Engineer: The target is a DUF4926 domain-containing protein from unclassified Nitrospirota.

Target sequence: MSSVKVNDLDLNSPESIRVNLEKFPGERVTLSLIGGGELQGVVNKVGATTLYITELTGKEFFDAIVRLDHISAITVKMRNK

Starting minibinder: SLEPSDFPLRFKGDPPPEVRRLIVENLRAMIREFPPEMLRVPGIEVEYFMSPDGREVAVILHLRRPGAPPQ

Analyst: Every structure and outcome here comes from computational prediction, not from measurement.

Engineer: What happens with binder substitutions Ala58 to Ile and Leu61 to Ser? In the third strand, Ala58 touches target Ile34 and His70, and Leu61 packs against target Ile65.

Analyst: The calculation strongly disfavors this mutant. Ile58 keeps the same partners, while Ser61 retains a backbone hydrogen bond to Ile65 but loses the packing. Lost hydrophobic contact or crowding at 58 could be responsible.

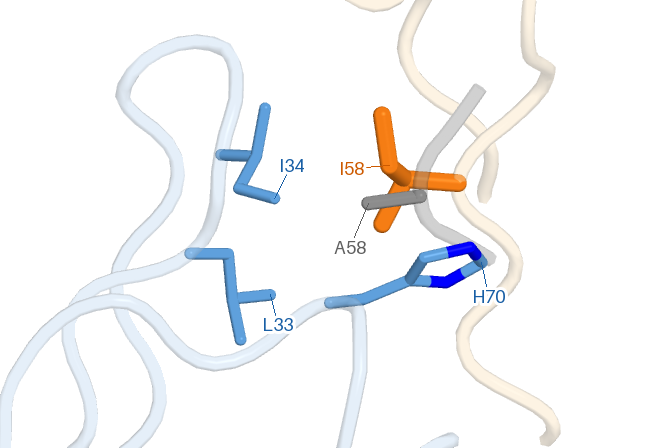
Binder Ala58 to Ile near target Ile34 and His70, with the old side chain gray, the new one orange and target residues blue. In every panel, a dashed line is a polar contact in that particular model; the text counts only contacts that most of the models share.

Engineer: What about Ser51 to Ile, Val57 to Ala and His62 to Arg? Ser51 grazes target Ile34 and Gly35, Val57's backbone bonds to target His70, and His62 touches target Lys59 and Phe62.

Analyst: Predicted stability is about the same, so the parent stays. Ile51 packs against Ile34, but Ala57 loses the hydrogen bond and Arg62 keeps only Lys59. Gains and losses may cancel.

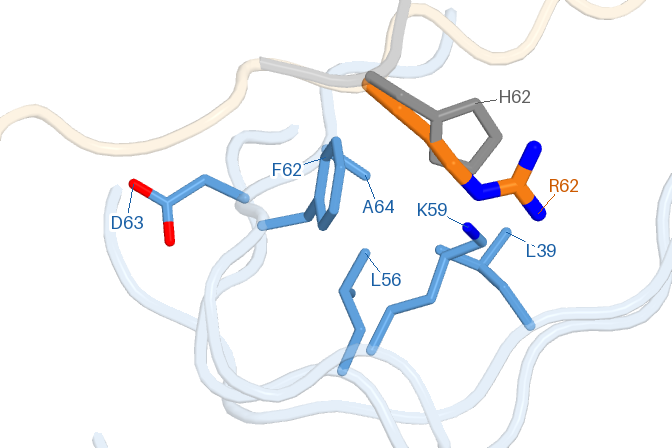
Binder His62 to Arg beside target Lys59 and Phe62.

Engineer: And Met50 to Thr, Val57 to Ser and Ala58 to Tyr? Met50 brushes target Gly35; the other two sit at target His70, with Ala58 also touching Ile34.

Analyst: Together they are predicted to destabilize the complex greatly. Tyr58 adds contact with Gly35, which binder Phe49 loses, Thr50 has no steady partner, and Ser57 drops the His70 bond. An aromatic ring may be too bulky at 58, though its effect is not isolated.

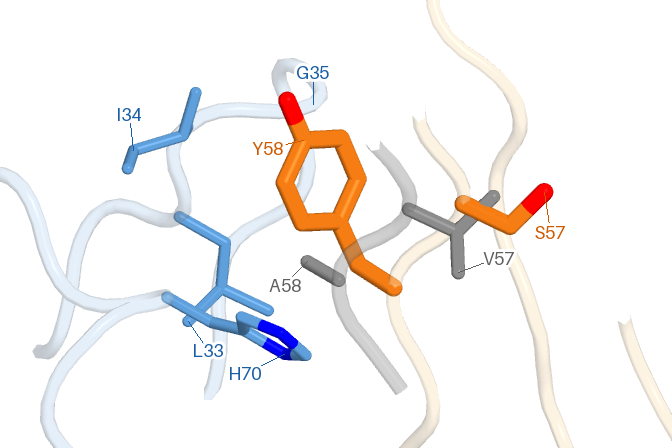
Binder Ala58 to Tyr and Val57 to Ser, with target Ile34, Gly35 and His70.

Engineer: How do Ala29 to Glu, Arg55 to Lys and His62 to Phe fare? Ala29, in the first helix, just reaches target Arg67, Arg55 has no steady contact, and His62 lies against target Lys59 and Phe62.

Analyst: This mutant is favored by the calculation and becomes the parent. Glu29 forms a salt bridge with Arg67, while Lys55 stays uninvolved. Binder Phe62 keeps histidine's partners and adds target Leu39, Leu56 and Ala64, a hydrophobic patch suited to a nonpolar ring. Both the charge pair and the packing plausibly help.

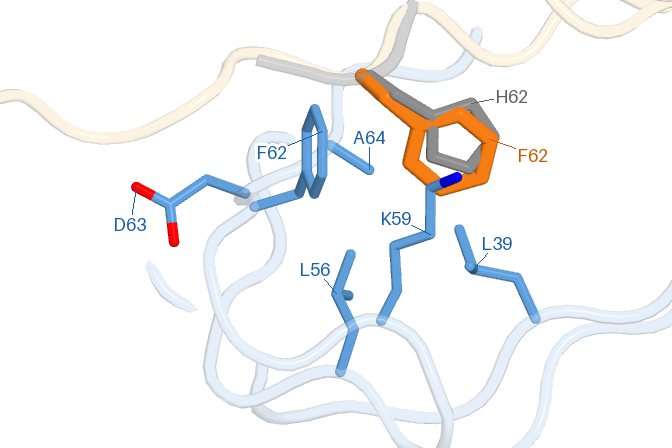
Binder His62 to Phe among target Leu39, Leu56, Lys59, Phe62 and Ala64.

Engineer: What of Val24 to Leu and Phe34 to Tyr? Val24 makes no lasting target contact, and loop residue Phe34 rests on target Thr50, Tyr52 and Ile65.

Analyst: The pair is predicted to stabilize the complex, and both carry forward. Tyr34 preserves the ring's packing and adds a hydrogen bond to Thr50. Its hydroxyl is the likelier contributor, although Leu24, still off the interface, could support the helix.

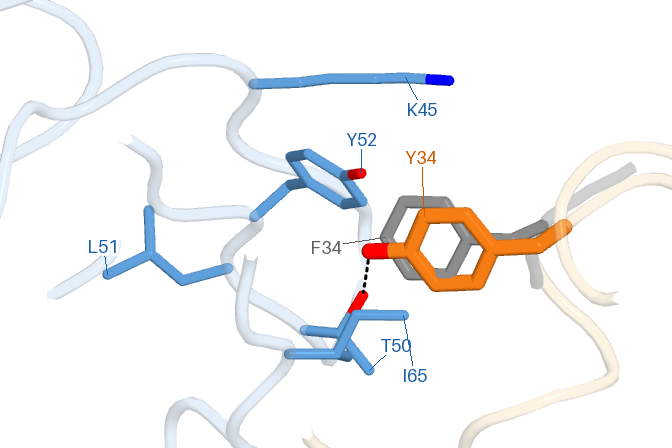
Binder Phe34 to Tyr beside target Thr50, Tyr52 and Ile65.

Engineer: Suppose the helix takes Met30 to Glu and Glu33 to Asp. Met30 touches target Thr50 and Ile65 through Arg67; Glu33 lies along target Gly47 through Thr50, hydrogen bonding to Thr49 and Thr50.

Analyst: That is disfavored by the calculation. Asp33 loses those bonds, probably because it is one carbon shorter, and Glu30 gives up the nonpolar Ile65 and Val66. Either loss could matter.

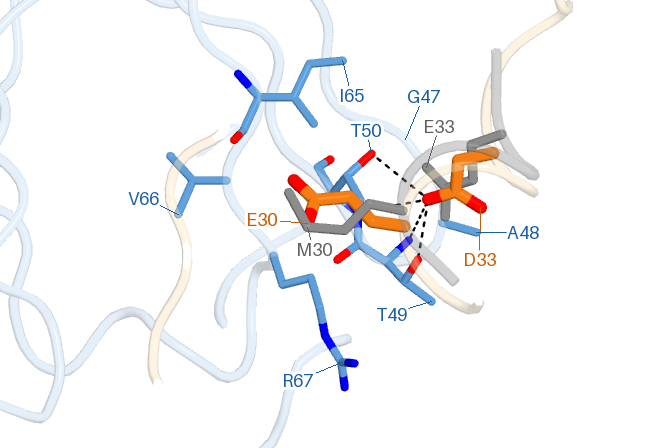
Binder Glu33 to Asp and Met30 to Glu, with target Thr49, Thr50, Ile65 and Arg67.

Engineer: And Glu33 to Met with Arg65 to Asn? Glu33 holds those threonines, while loop residue Arg65 has a backbone bond to target Phe61 and a salt bridge to target Asp63.

Analyst: The prediction is a less stable complex. Met33 merely touches Thr49, and Asn65 keeps the Phe61 bond without the salt bridge. Length alone seems insufficient at 33, though the lost charge at 65 may contribute.

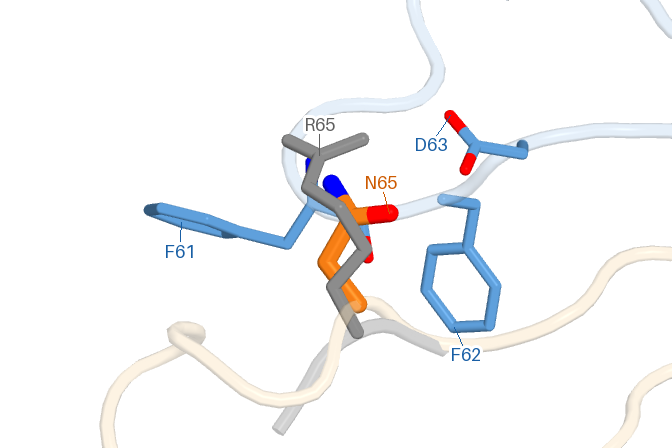
Binder Arg65 to Asn near target Phe61, Phe62 and Asp63.

Engineer: What about Glu45 to Leu and Val57 to Ile? Glu45, in the second strand, pairs with target Lys59 and touches target Phe62. Val57 now only grazes target His70.

Analyst: The calculation has no clear preference, and the parent is kept. Leu45 loses the salt bridge, while the binder backbone at 57 and 59 gains bonds to His70. These may compensate, or the bridge may be worth little.

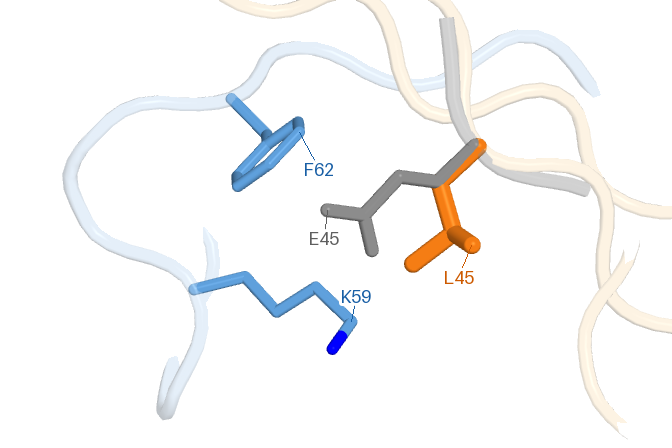
Binder Glu45 to Leu beside target Lys59 and Phe62.

Engineer: How does Met30 to Glu do alongside Arg64 to Tyr? Met30 covers target Thr50 and Ile65 through Arg67, and Arg64 leans on target Phe62.

Analyst: This combination is predicted to destabilize the complex. Tyr64 adds target Phe61, but Glu30 loses Val66. Both mutants carrying Glu30 are disfavored, suggesting that a charge fits this partly nonpolar spot poorly, though neither tests it alone.

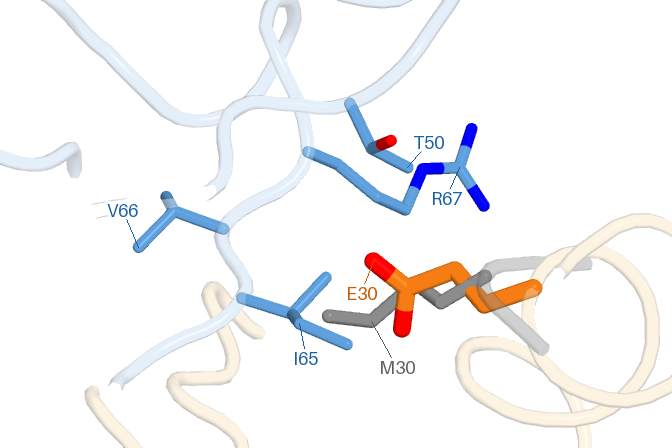
Binder Met30 to Glu with target Thr50, Ile65, Val66 and Arg67.

Engineer: Consider Glu45 to Asp, Leu61 to Val and Leu63 to Thr. Glu45 pairs with target Lys59, both leucines touch target Ile65, and Leu63 also reaches target Tyr52.

Analyst: The calculation disfavors the set. Asp45 loses the salt bridge, while Val61 keeps its contacts. Thr63 retains a backbone bond to target Asp63 but leaves Tyr52 and Ile65, probably being too short and polar to cover them.

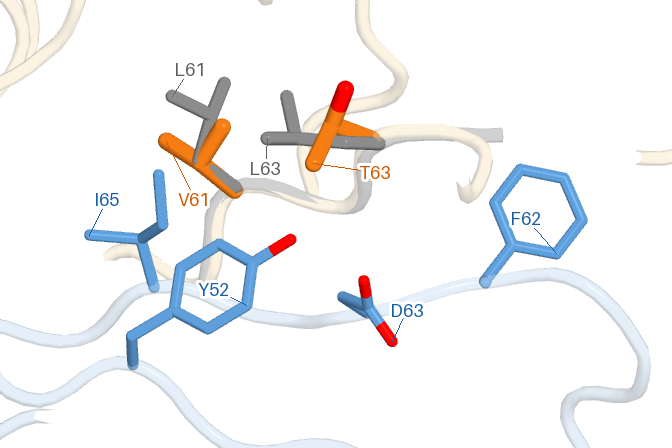
Binder Leu63 to Thr and Leu61 to Val, near target Tyr52, Asp63 and Ile65.

Engineer: And Leu39 to Met with Leu63 to Ser? Binder Leu39 skims target Ile65 from a loop, while Leu63 sits on target Tyr52 and Ile65.

Analyst: A large destabilization is predicted. Met39 remains marginal, and Ser63 keeps only the backbone bond. This again suggests that strand pairing needs hydrophobic packing at 63 to accompany it.

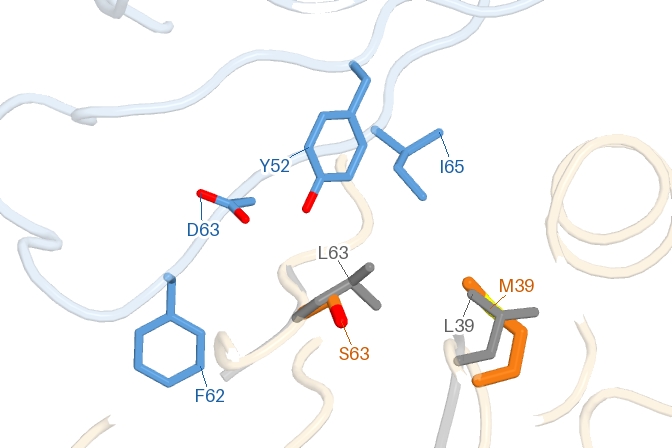
Binder Leu63 to Ser and Leu39 to Met, with target Tyr52 and Ile65.

Engineer: What comes of Tyr34 to Trp, Leu63 to Met and Arg65 to Pro? The first two share target Tyr52 and Ile65, and Arg65 bonds to target Phe61, Phe62 and Asp63.

Analyst: The mutant is disfavored by the calculation. Trp34 and Met63 preserve their contacts, with Trp34 adding target Lys45. Pro65, lacking both an amide hydrogen and a charge, loses the hydrogen bonds and salt bridge. That is a plausible cause, but tryptophan's bulk may also cost something.

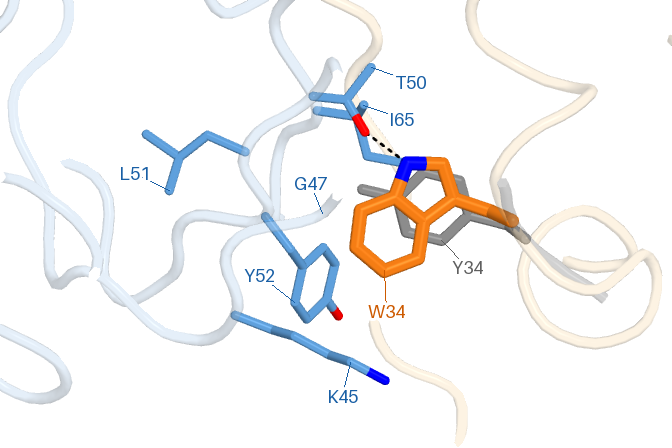
Binder Tyr34 to Trp among target Lys45, Thr50, Tyr52 and Ile65.

Engineer: What if Tyr34 to Trp comes with Glu45 to Arg and Ile60 to Ala? Tyr34 bonds to target Thr50, Glu45 pairs with target Lys59, and Ile60 nestles against target Leu33, Leu39 and Val66.

Analyst: These are predicted to destabilize the complex. Trp34 keeps its bond, but Ala60 scarcely reaches the hydrophobic patch, probably leaving a gap. Arg45 puts a like charge near Lys59, although binder Glu47 takes over the salt bridge. The individual costs cannot be separated.

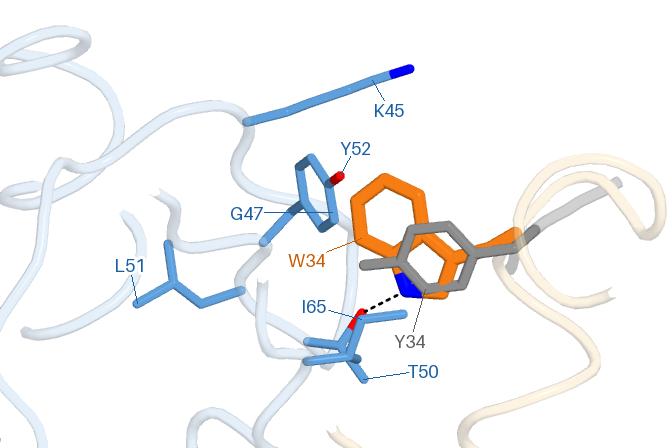
Binder Tyr34 to Trp beside target Lys45, Gly47, Thr50 and Tyr52.

Engineer: How about Asn26 to Leu and Tyr48 to His? Asn26 hydrogen bonds from the helix to target Arg67, and Tyr48 has no steady target partner.

Analyst: The calculation favors this mutant, making it the parent. Leu26 packs against Arg67, binder Glu29 regains a salt bridge there that had lapsed, and binder Leu22 reaches target His70, though Met30 loses some contacts. Leucine may suit both the helix and arginine's aliphatic stem. His48 stays off the interface but could act indirectly.

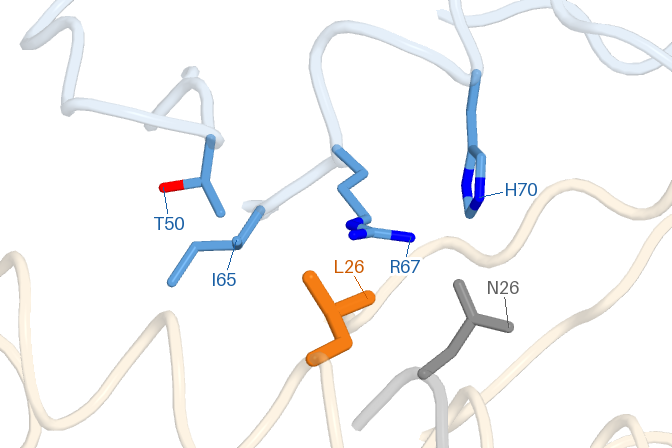
Binder Asn26 to Leu near target Arg67 and His70.

Engineer: And Met38 to Pro with Phe62 to Tyr? Loop residue Met38 touches target Lys45 and Tyr52, and binder Phe62 occupies the patch around target Leu39, Leu56 and Ala64.

Analyst: Predicted stability hardly moves, so neither is kept. Pro38 retains Tyr52, and Tyr62 loses Leu39 and Ala64. New packing elsewhere, including binder Leu61 on target Ile65, may offset the losses.

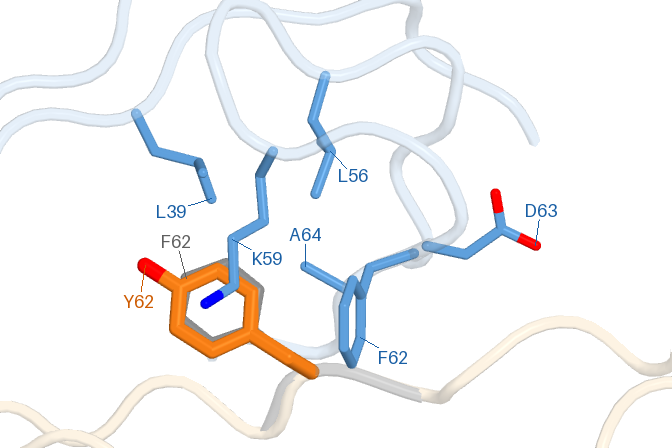
Binder Phe62 to Tyr with target Leu39, Leu56, Lys59, Phe62 and Ala64.

Engineer: What about Glu29 to Ala, Phe49 to Gln and Arg65 to Lys? Glu29 pairs with target Arg67, Phe49 covers target Leu33, Gly35 and Gly37, and Arg65 lies along target Phe61 through Asp63.

Analyst: The calculation is essentially indifferent, and the parent stands. Ala29 loses its salt bridge, Lys65 makes one with Asp63 that this parent lacks, and Gln49 bonds to Gly37's backbone. The exchanges may balance.

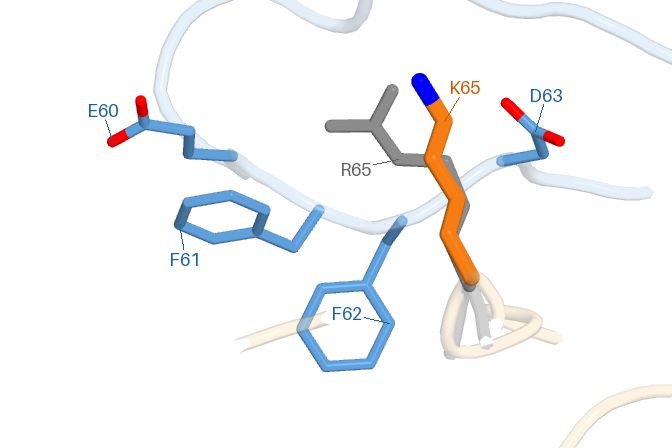
Binder Arg65 to Lys beside target Phe61, Phe62 and Asp63.

Engineer: And Ala58 to Tyr with Leu63 to His? Ala58 faces target Ile34 and His70, and Leu63 faces target Tyr52 and Ile65.

Analyst: This is heavily disfavored by the calculation. The mutant cannot be placed reliably on the target, so no contacts explain it. Bulk at 58 and polarity at 63 are both suspects, given the earlier mutants.

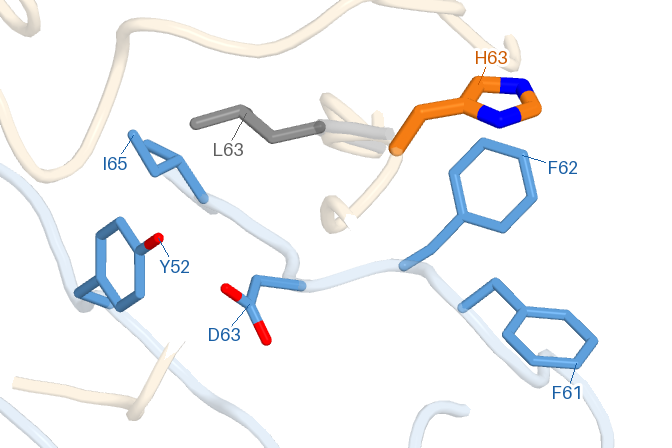
Binder Leu63 to His, overlaid on the parent's pose, near target Tyr52 and Ile65.

Engineer: Which design is best overall?

Analyst: The one carrying Val24 to Leu, Asn26 to Leu, Ala29 to Glu, Phe34 to Tyr, Tyr48 to His, Arg55 to Lys and His62 to Phe. The calculation strongly favors it over the start, and its interface is confidently predicted.

Final sequence: SLEPSDFPLRFKGDPPPEVRRLILELLREMIREYPPEMLRVPGIEVEHFMSPDGKEVAVILFLRRPGAPPQ

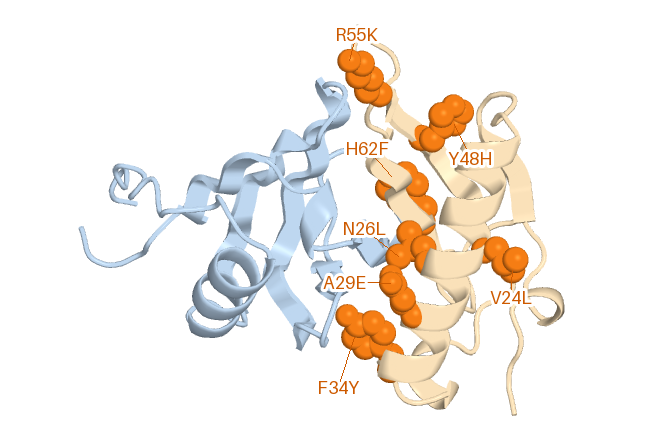
The final complex, with the target pale blue, the binder pale orange and side chains that differ from the start as orange spheres.

Engineer: What does this target want from a binder?

Analyst: The predictions favor a strand whose backbone pairs with target Asp63 and Ile65 and whose side chains cover the nearby hydrophobic surface. That means Ile60 against target Leu33 and Leu39, an aromatic ring at 62 against target Leu56, and Leu63 against target Tyr52 and Ile65.

From the binder's helix and following loop, they favor Leu26 and Glu29 around target Arg67, nonpolar Met30 on target Ile65, Glu33 bonding to target Thr49 and Thr50, and Tyr34 combining packing with hydrogen bonding. Individual salt bridges appear exchangeable.

Since the substitutions come in groups, each preference is an inference. With that limit, the predictions argue against bulk at binder position 58, small or polar side chains at 60, 61 and 63, a negative charge at 30, a shorter or nonpolar residue at 33, and proline or asparagine in place of a basic residue at 65.